# Fitting a minibinder to a histidine phosphatase family protein

A tryptophan on a loop of the target lay against several side chains of the starting binder at once. Around it were charged residues on one side and a hydrophobic patch on the other. The target was a histidine phosphatase family protein from Terrisporobacter sp., possibly just one domain of it, and the binder was an 83-residue miniprotein.

Target sequence: MTRLILVRHCTTICNEGGVLSGLTDSKLSEKGKLQANKLTEFLKNEKIDKIYTTPFSRTKETVKNLAKIKNIQIEESDLLNEINFGDFEGLSFKKIEKDYPKEFEKMIKEGFEYKYPNGESLIDTFHRIKNQIDIILEQNKNKSILICSHGGTIRNIISYLLCNDYKYHWNFRVDNGSITEIEVNNNFAVINKMNDTTYFKL

Starting binder: KRRRVILKRRLELNGRPLSLYIYYDSDDDDDDDDDDDYYVLIVEMGGRERVRVLSNSYEFFELRAALLNMAAEFRDEVEEEER

In silico complex, binder last:
Amino acid sequence: MTRLILVRHCTTICNEGGVLSGLTDSKLSEKGKLQANKLTEFLKNEKIDKIYTTPFSRTKETVKNLAKIKNIQIEESDLLNEINFGDFEGLSFKKIEKDYPKEFEKMIKEGFEYKYPNGESLIDTFHRIKNQIDIILEQNKNKSILICSHGGTIRNIISYLLCNDYKYHWNFRVDNGSITEIEVNNNFAVINKMNDTTYFKL
Amino acid sequence: KRRRVILKRRLELNGRPLSLYIYYDSDDDDDDDDDDDYYVLIVEMGGRERVRVLSNSYEFFELRAALLNMAAEFRDEVEEEER
């Protein structure tokens, strides 16, 4: 049995609507830093054998103090990143509609299968994350693993482990700083905790 | 609630009018807590509409992808009913 503790990075400074943003490695806001401190206090006495993050500072900052207290070296995986928007990274929705109207129509036609130029589809992203989770589970049997990542990544992990289907991607609420705990045994997954934010809201 | 327009677009797909909307609905109170804020995604086609409410936990780039997937699903549903 492997215990997965899924943490979405805490709140960041850059929280603007209107653009496809992967260009800026946004840091935690003051609210996010407070959340991260409360996260450390909440988890400091939990059994945690390994900590994974993405290469982004916001995921590392979220768990930095926890990793230090537990004397655990953070392992980075870019295979746990959000969807790669490729050539559309940094573009606004309005600009894509104006400058790439054929691609906009194609996005509607192809749905989950639409692949951003030099990027990924939602289906591509699901499979990339599924494959990385399979590796992590195989390498960490009978361990407690913390993964600090992004909203879309955590939704894909849940969709894979519980449903084995990418179509449920939009059905799971995953708030900034939330904790989701899943136990996995021989391809059987149980959610013990879903989108828990009580540790910083009280 | 106060509603801000994030996206409003009208287009034609395969000779069929399609309207896409994203609204952000927020409280006017003074506590600066946005936990009750949410997005409203709307796809309108052939006099019918589909509405999806998403929490403010979604990143903007996810909202666009969610809206487009929603439009694709709704188009398939409408076309199936029309044969």
């Amino acid at each position: 049995m492997t215990r997965l503790i899924l943490v979405r990075h805490c709140t960041t400074i850059c929280n603007e609507g209107g653009v496809l943003s992967g260009l800026t490695d946004s840091k935690l806001s003051e609210k996010g830093k407070l959340q991260a401190n409360k996260l450390t206090e909440f988890l400091k006495n939990e059994k945690i054998d390994k900590i994974y993050t993405t290469p982004f500072s916001r995921t590392k900052e979220t768990v930095k103090n926890l990793a230090k207290i537990k004397n655990i070296q953070i392992e980075e995986s870019d295979l746990l990143n959000e969807i790669n928007f490729g050539d559309f990274e940094g573009l606004s929705f309005k600009k894509i509609e104006k400058d790439y109207p054929k691609e906009f129509e194609k996005m509607i036609k192809e749905g989950f299968e639409y692949k951003y130029p030099n990027g990924e589809s939602l289906i591509d992203t699901f499979h990339r994350i599924k494959n990385q989770i399979d590796i992590i589970l195989e390498q960490n049997k009978n361990k407690s693993i913390l993964i600090c990542s992004h909203g879309g990544t955590i939704r894909n992990i849940i969709s894979y482990l519980l449903c084995n289907d990418y179509k449920y991607h939009w059905n799971f609420r995953v708030d900034n700083g939330s904790i989701t705990e899943i136990e996995v045994n021989n391809n059987f997954a149980v959610i013990n905790k879903m989108n828990d934010t009580t540790y910083f809201k009280l | 609630k106060r509603r801000r327009v994030i996206l409003k677009r009208r287009l034609e797909l395969n000779g069929r009018p399609l309207s896409l909307y994203i609204y952000y609905d927020s409280d006017d109170d003074d506590d600066d807590d946005d936990d009750d804020d949410y997005y409203v995604l709307i796809v309108e086609m052939g006099g019918r509409e589909r509405v999806r409410v998403l929490s403010n936990s979604y990143e903007f780039f996810e909202l666009r992808a969610a809206l487009l997937n929603m439009a694709a699903e709704f188009r398939d549903e409408v076309e199936e009913e029309e044969r």

Every structure and binding outcome here came from a model's predictions, and none was measured. Each candidate was built on the incumbent, the best design up to then, and compared with it.

## 1. Y58->R/L68->M

The binder's loop residue Y58 rested against the target's R155 and that tryptophan, W170, and hydrogen-bonded to the backbone of W170 and F172. Helical L68 met the target's F93, F104, M107 and I108.

The pair was predicted to destabilize the complex severely, leaving no reliable binding mode. Arginine may have been a poor substitute for a ring beside positively charged R155, though the methionine could also have contributed.

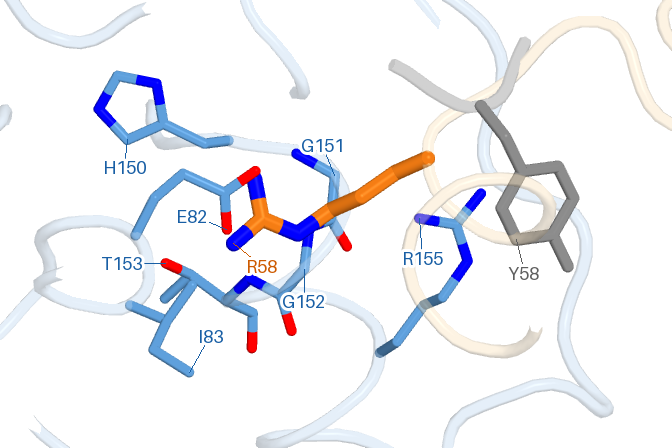
Y58->R, laid onto the earlier pose near the target's E82, H150 and R155, with the old side chain gray, the new one orange and target residues blue. The close-ups each come from a single predicted structure, whose polar contacts are dashed; the text goes by what most predictions agree on, which may be fewer bonds.

## 2. L7->F/E62->Y

L7, on the binder's first strand, touched the target's F93. Helical E62 formed a salt bridge with the target's R155, hydrogen-bonded to the G152 backbone and contacted W170, while lying near like-charged E82.

A large predicted destabilization followed, and the model could not place the binder with confidence. Tyrosine cannot form the salt bridge, a plausible cause, but both edits also added bulk.

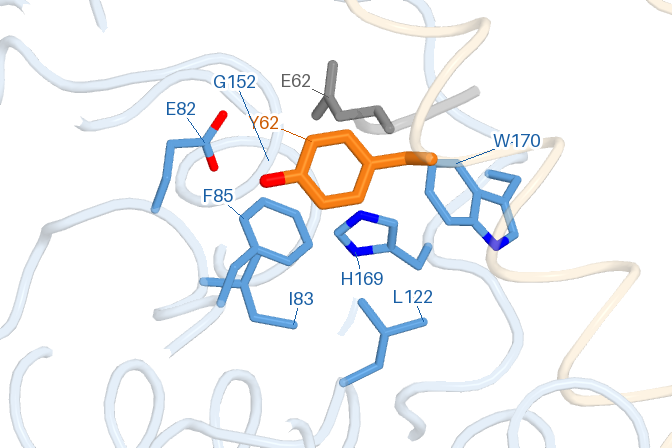
E62->Y, overlaid on the earlier pose among the target's E82, F85, G152 and W170.

## 3. N69->T

In the binder's helix, N69 leaned on the target's F112.

Threonine was predicted to stabilize the complex, and this candidate became the incumbent. T69 kept F112, added G111 and hydrogen-bonded to W170. Its methyl and hydroxyl groups probably suited a spot offering both nonpolar surface and a hydrogen-bonding partner.

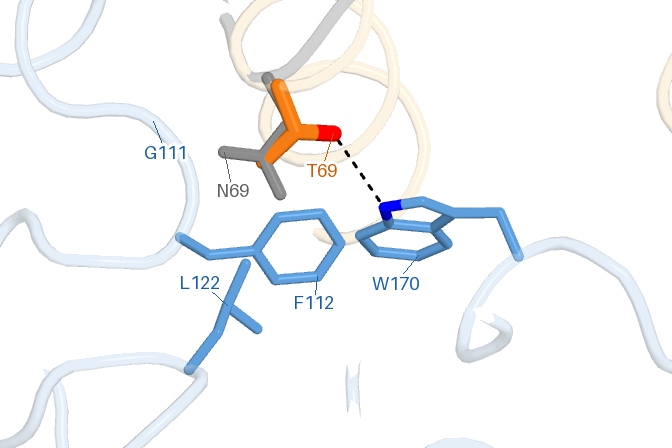
N69->T beside the target's G111, F112 and W170.

## 4. E62->D/E73->S

The binder's E62 still paired with the target's R155, while E73, farther along the helix, only grazed the target's F112.

These edits were predicted to destabilize the complex greatly, and no dependable pose emerged. Aspartate keeps the charge but is one carbon shorter, so reach may matter at position 62. The serine's share was not isolated.

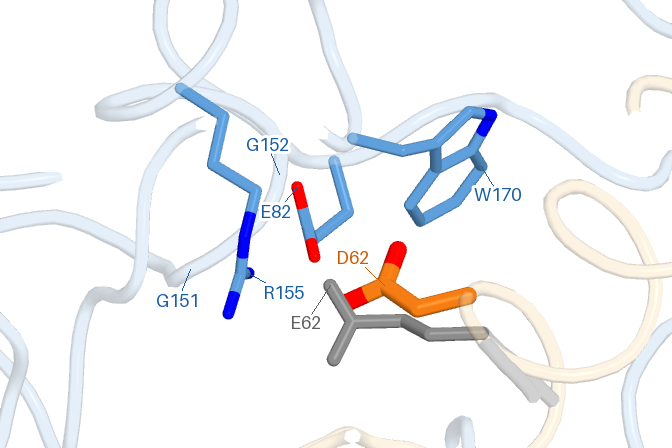
E62->D near the target's E82, R155 and W170.

## 5. F60->M/R64->E

Early in the binder's helix, F60 lay over the target's G17 and G18, and R64 lay against its F93.

Together the edits stabilized the predicted complex, and both were kept. M60 touched G18 and E64 still met F93, while the binder's S57 lost a hydrogen bond to the target's D175. These contacts did not explain the gain.

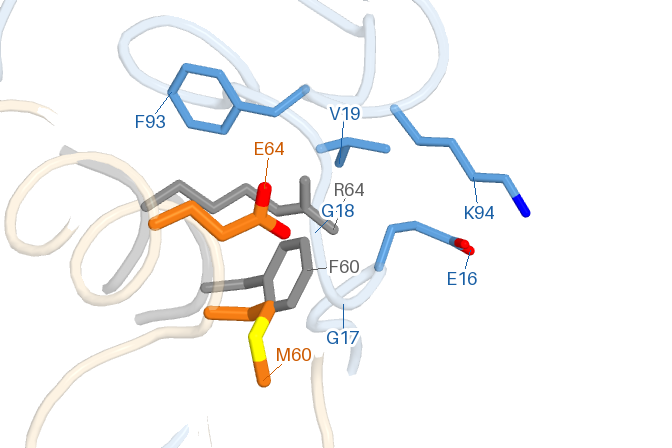
F60->M/R64->E with the target's G17, G18, F93 and K94.

## 6. L13->V/L68->F

The binder's strand residue L13 contacted the target's E105, I108 and K109. L68 occupied the neighboring patch of target residues F93, F104, M107 and I108.

The prediction was a more stable complex, making this the new incumbent. Both replacements kept their partners. The binder's R9 gained contact with F104 and its N14 with K109, while its L18 left I108. Phenylalanine may have filled the aromatic patch better, although the smaller valine could have helped the strand settle.

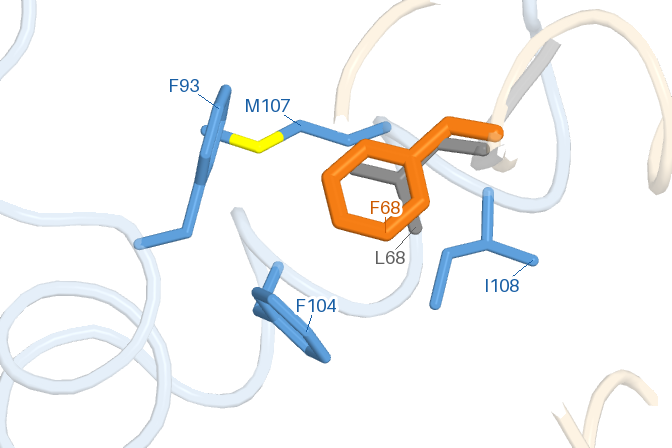
L68->F among the target's F93, F104, M107 and I108.

## 7. R9->H/A66->W

R9, on the binder's first strand, made a salt bridge with the target's E97 and touched F104. Helical A66 sat against the target's W170.

This combination was predicted to destabilize the complex sharply. H9 kept both partners, but with a hydrogen bond replacing the salt bridge, and W66 still touched W170. The binder's V13 and N14 lost the target's K109, and Y58 lost its bond to the F172 backbone. Weaker charge pairing, crowding at W170, or both could have been responsible.

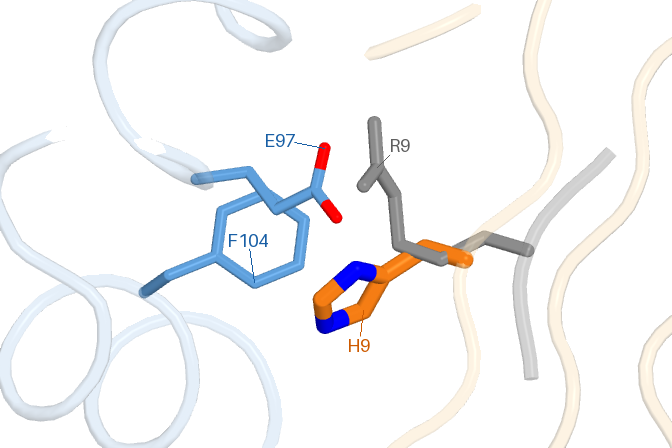
R9->H next to the target's E97 and F104.

## 8. V13->A/R75->Q

The binder's V13 met the target's E105, I108 and K109. Late in the helix, R75 lay against K109 and hydrogen-bonded to its backbone.

Predicted stability hardly moved, so the incumbent stayed. A13 had no lasting contact and the binder's N14 left K109, but Q75 and the binder's A72 both hydrogen-bonded to the I108 backbone. The new bonds may have offset the lost packing.

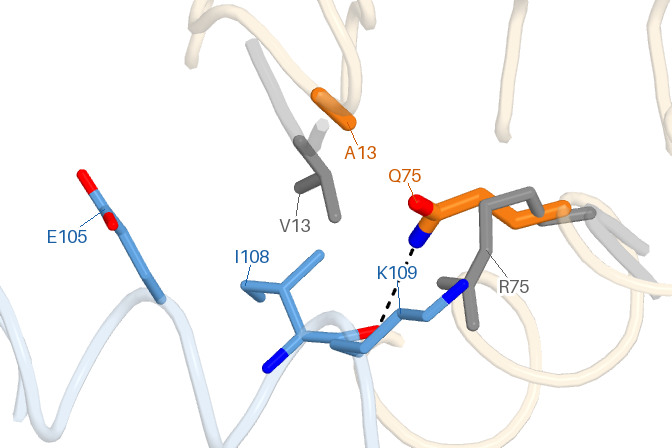
V13->A/R75->Q by the target's E105, I108 and K109.

## 9. E64->W

The binder's helical E64 rested on the target's F93.

Tryptophan was predicted to destabilize the complex by a wide margin. W64 still touched F93, but the pose shifted. The binder gained contacts around the target's R8, R173 and D175, while R9 lost its packing on E97 and F104, and V13 left I108. The large ring probably did not fit the original arrangement.

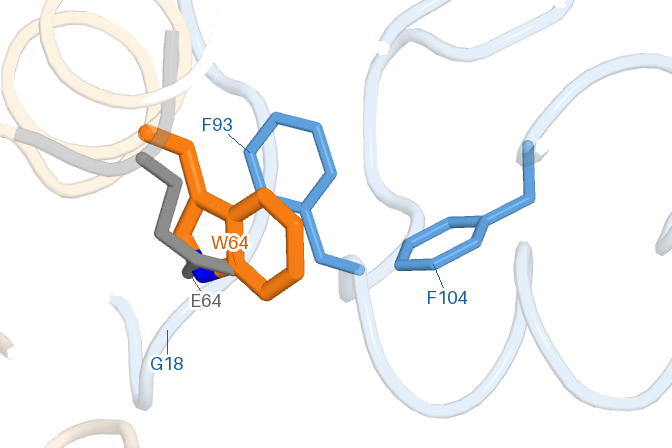
E64->W near the target's G18, F93 and F104.

## 10. E64->N/R75->M

In the incumbent, E64 touched the target's F93, and R75 held on to the target's K109.

The complex was predicted to be about as stable as before, and neither edit was kept. N64 stayed on F93 and M75 met I108, while the binder's V13 and N14 lost I108 and K109, respectively. Position 64 apparently did not require a charge.

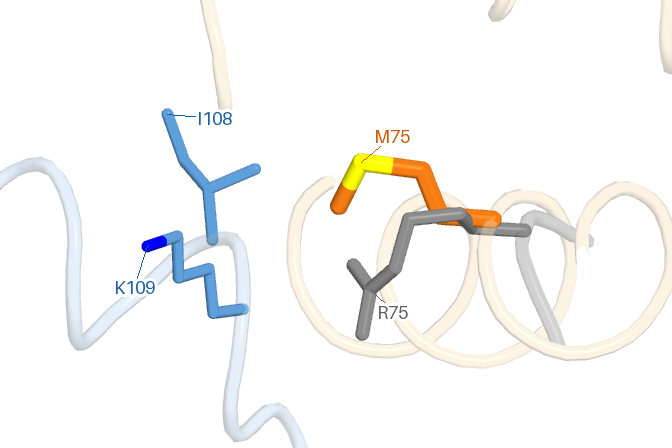
R75->M alongside the target's I108 and K109.

## 11. A72->L/R75->E

The binder's A72 skimmed the target's stretch from I108 to G111, a helical turn away from R75 and its bond to the K109 backbone.

Here the model predicted a large destabilization. L72 touched K109, but E75 found no stable partner, and the binder's R9 and V13 lost contacts along that target helix. Leucine may have pushed the surfaces apart, and glutamate cannot normally donate a hydrogen bond to a backbone carbonyl.

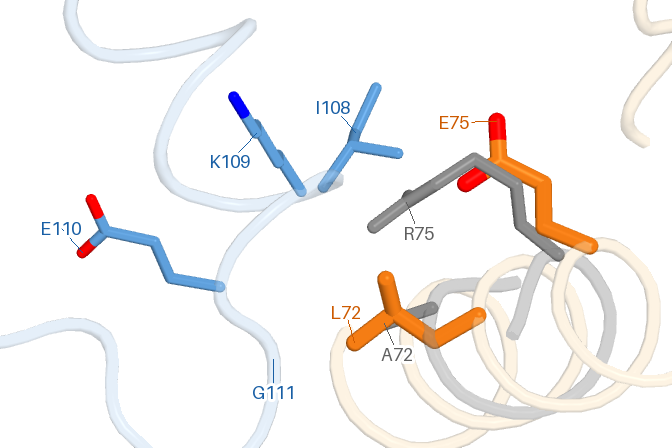
A72->L/R75->E facing the target's I108, K109, E110 and G111.

## 12. E12->N/N14->D

The binder's strand residue E12 only brushed the target's E105, and N14, in the following loop, touched K109.

The edits left predicted stability essentially unchanged and were dropped. N12 remained peripheral. D14 gained a salt bridge with K109 and a backbone hydrogen bond to E105, but sat near E105's negative charge, and the binder's R75 let go of K109. Gains and losses seemingly canceled.

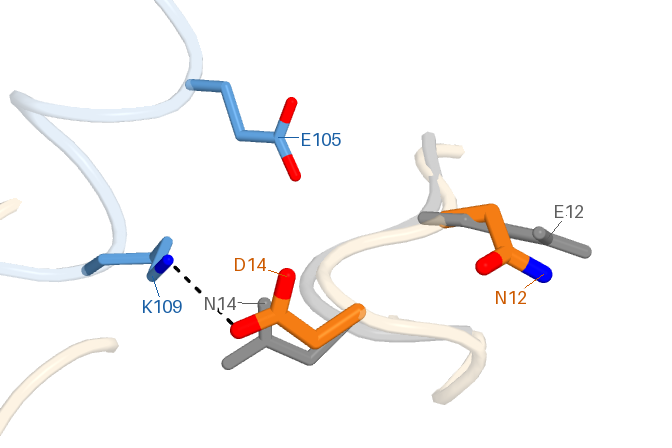
E12->N/N14->D near the target's E105 and K109.

## 13. D35->E

D35, in an acidic binder loop, formed a salt bridge with the target's K201.

Lengthening it made no clear difference to predicted stability, and the incumbent stood. E35 kept the salt bridge, suggesting that the loop and the flexible lysine could accommodate either acid.

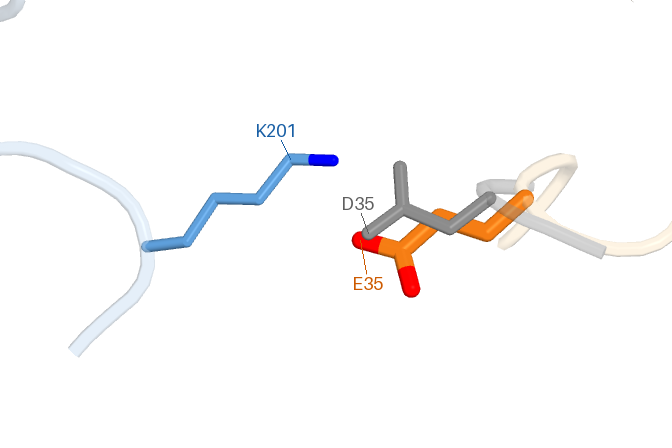
D35->E with the target's K201.

## 14. L54->Q

L54, on the binder's fourth strand, made only glancing contact with the target's W170.

Glutamine was predicted to destabilize the complex heavily, with no trustworthy pose remaining. So slight a contact did not explain this. The leucine may have supported the binder's own fold just ahead of the loop carrying Y58.

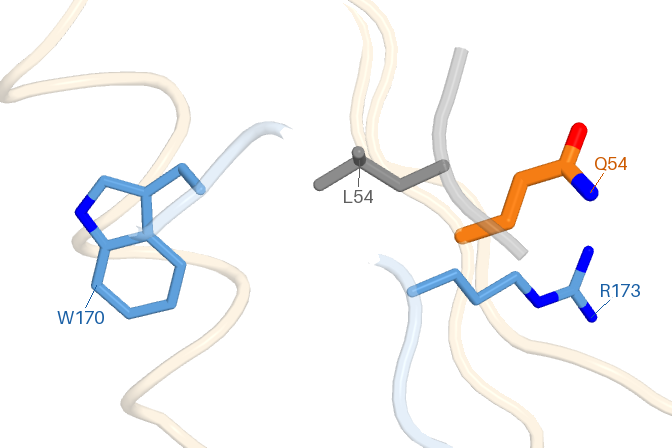
L54->Q near the target's W170 and R173.

## 15. E62->Q/E73->R

The binder's E62 sat between the target's E82, R155 and W170, forming its salt bridge with R155. E73 lightly touched the target's F112 and K167.

Strong destabilization was predicted, again without a settled pose. Glutamine keeps glutamate's length but not its charge, so with the tyrosine and aspartate variants it suggested that position 62 needed both. Each came with a second edit, however, and here arginine near K167 might also have hurt.

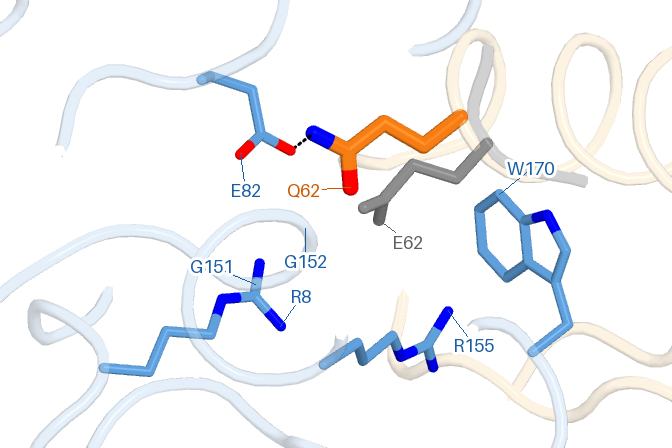
E62->Q among the target's R8, E82, R155 and W170.

## 16. A65->M/A72->S

In the binder's helix, A65 touched just W170 on the target, and A72 barely reached the target's I108 to G111.

This candidate was predicted to stabilize the complex and replaced the incumbent. M65 retained W170 and extended to the target's I83, F85, F93 and L122, apparently filling a hydrophobic pocket. S72 hydrogen-bonded to the K109 backbone, and the binder's F61 gained contact with the target's V19. Either edit, or both, could account for the improvement.

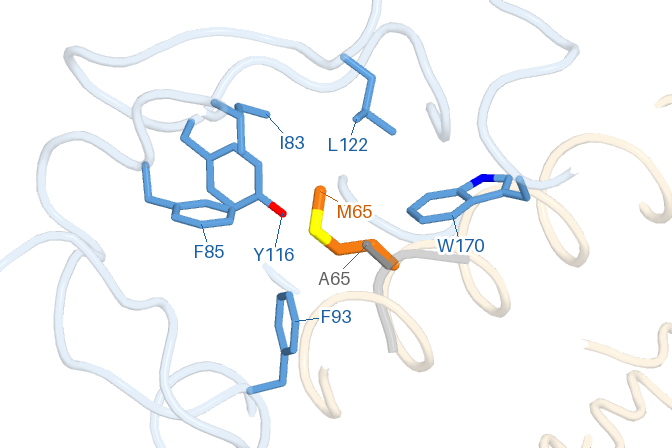
A65->M surrounded by the target's I83, F85, F93, L122 and W170.

## What the target wants

Candidate 16 was the best overall, carrying L13->V/F60->M/R64->E/A65->M/L68->F/N69->T/A72->S. Its interface was modelled confidently, and the complex was predicted to be far more stable than the starting one.

Final binder: KRRRVILKRRLEVNGRPLSLYIYYDSDDDDDDDDDDDYYVLIVEMGGRERVRVLSNSYEMFELEMALFTMASEFRDEVEEEER

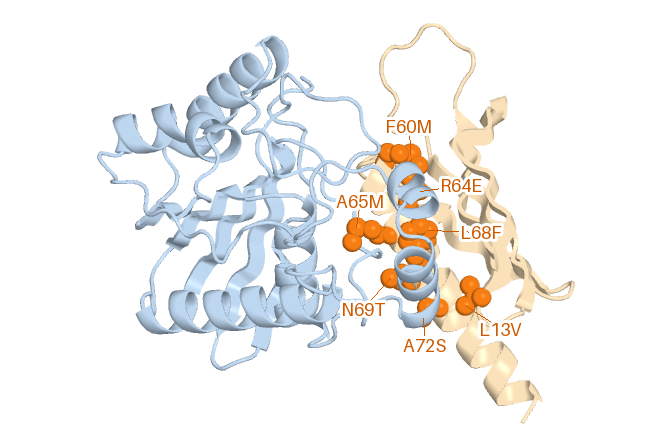
The whole final complex, with the target pale blue, the binder pale orange and side chains that differ from the start as orange spheres.

The predictions favored a helix with a hydrophobic face: F61 against the target's V19, L20 and F85, flexible M65 in the pocket beside W170, and aromatic F68 on the F93 and F104 patch. Small hydroxyl-bearing residues suited its far end, with T69 bonding to the target's W170 and S72 to the K109 backbone. Of the retained edits, only T69 was tested alone.

They also favored keeping the binder's Y58 against the target's R155 and W170, a full-length acid at 62 for R155, arginine at 9 for E97, and leucine at 54. Binder positions 12 to 14, 35 and 75 appeared more tolerant, although glutamate at 75 was part of a strongly disfavored pair.

The clearest things to avoid, by these predictions, were tryptophan at binder position 64 and glutamine at 54. Bulky residues at 66 and 72 were also suspect, on evidence from paired edits.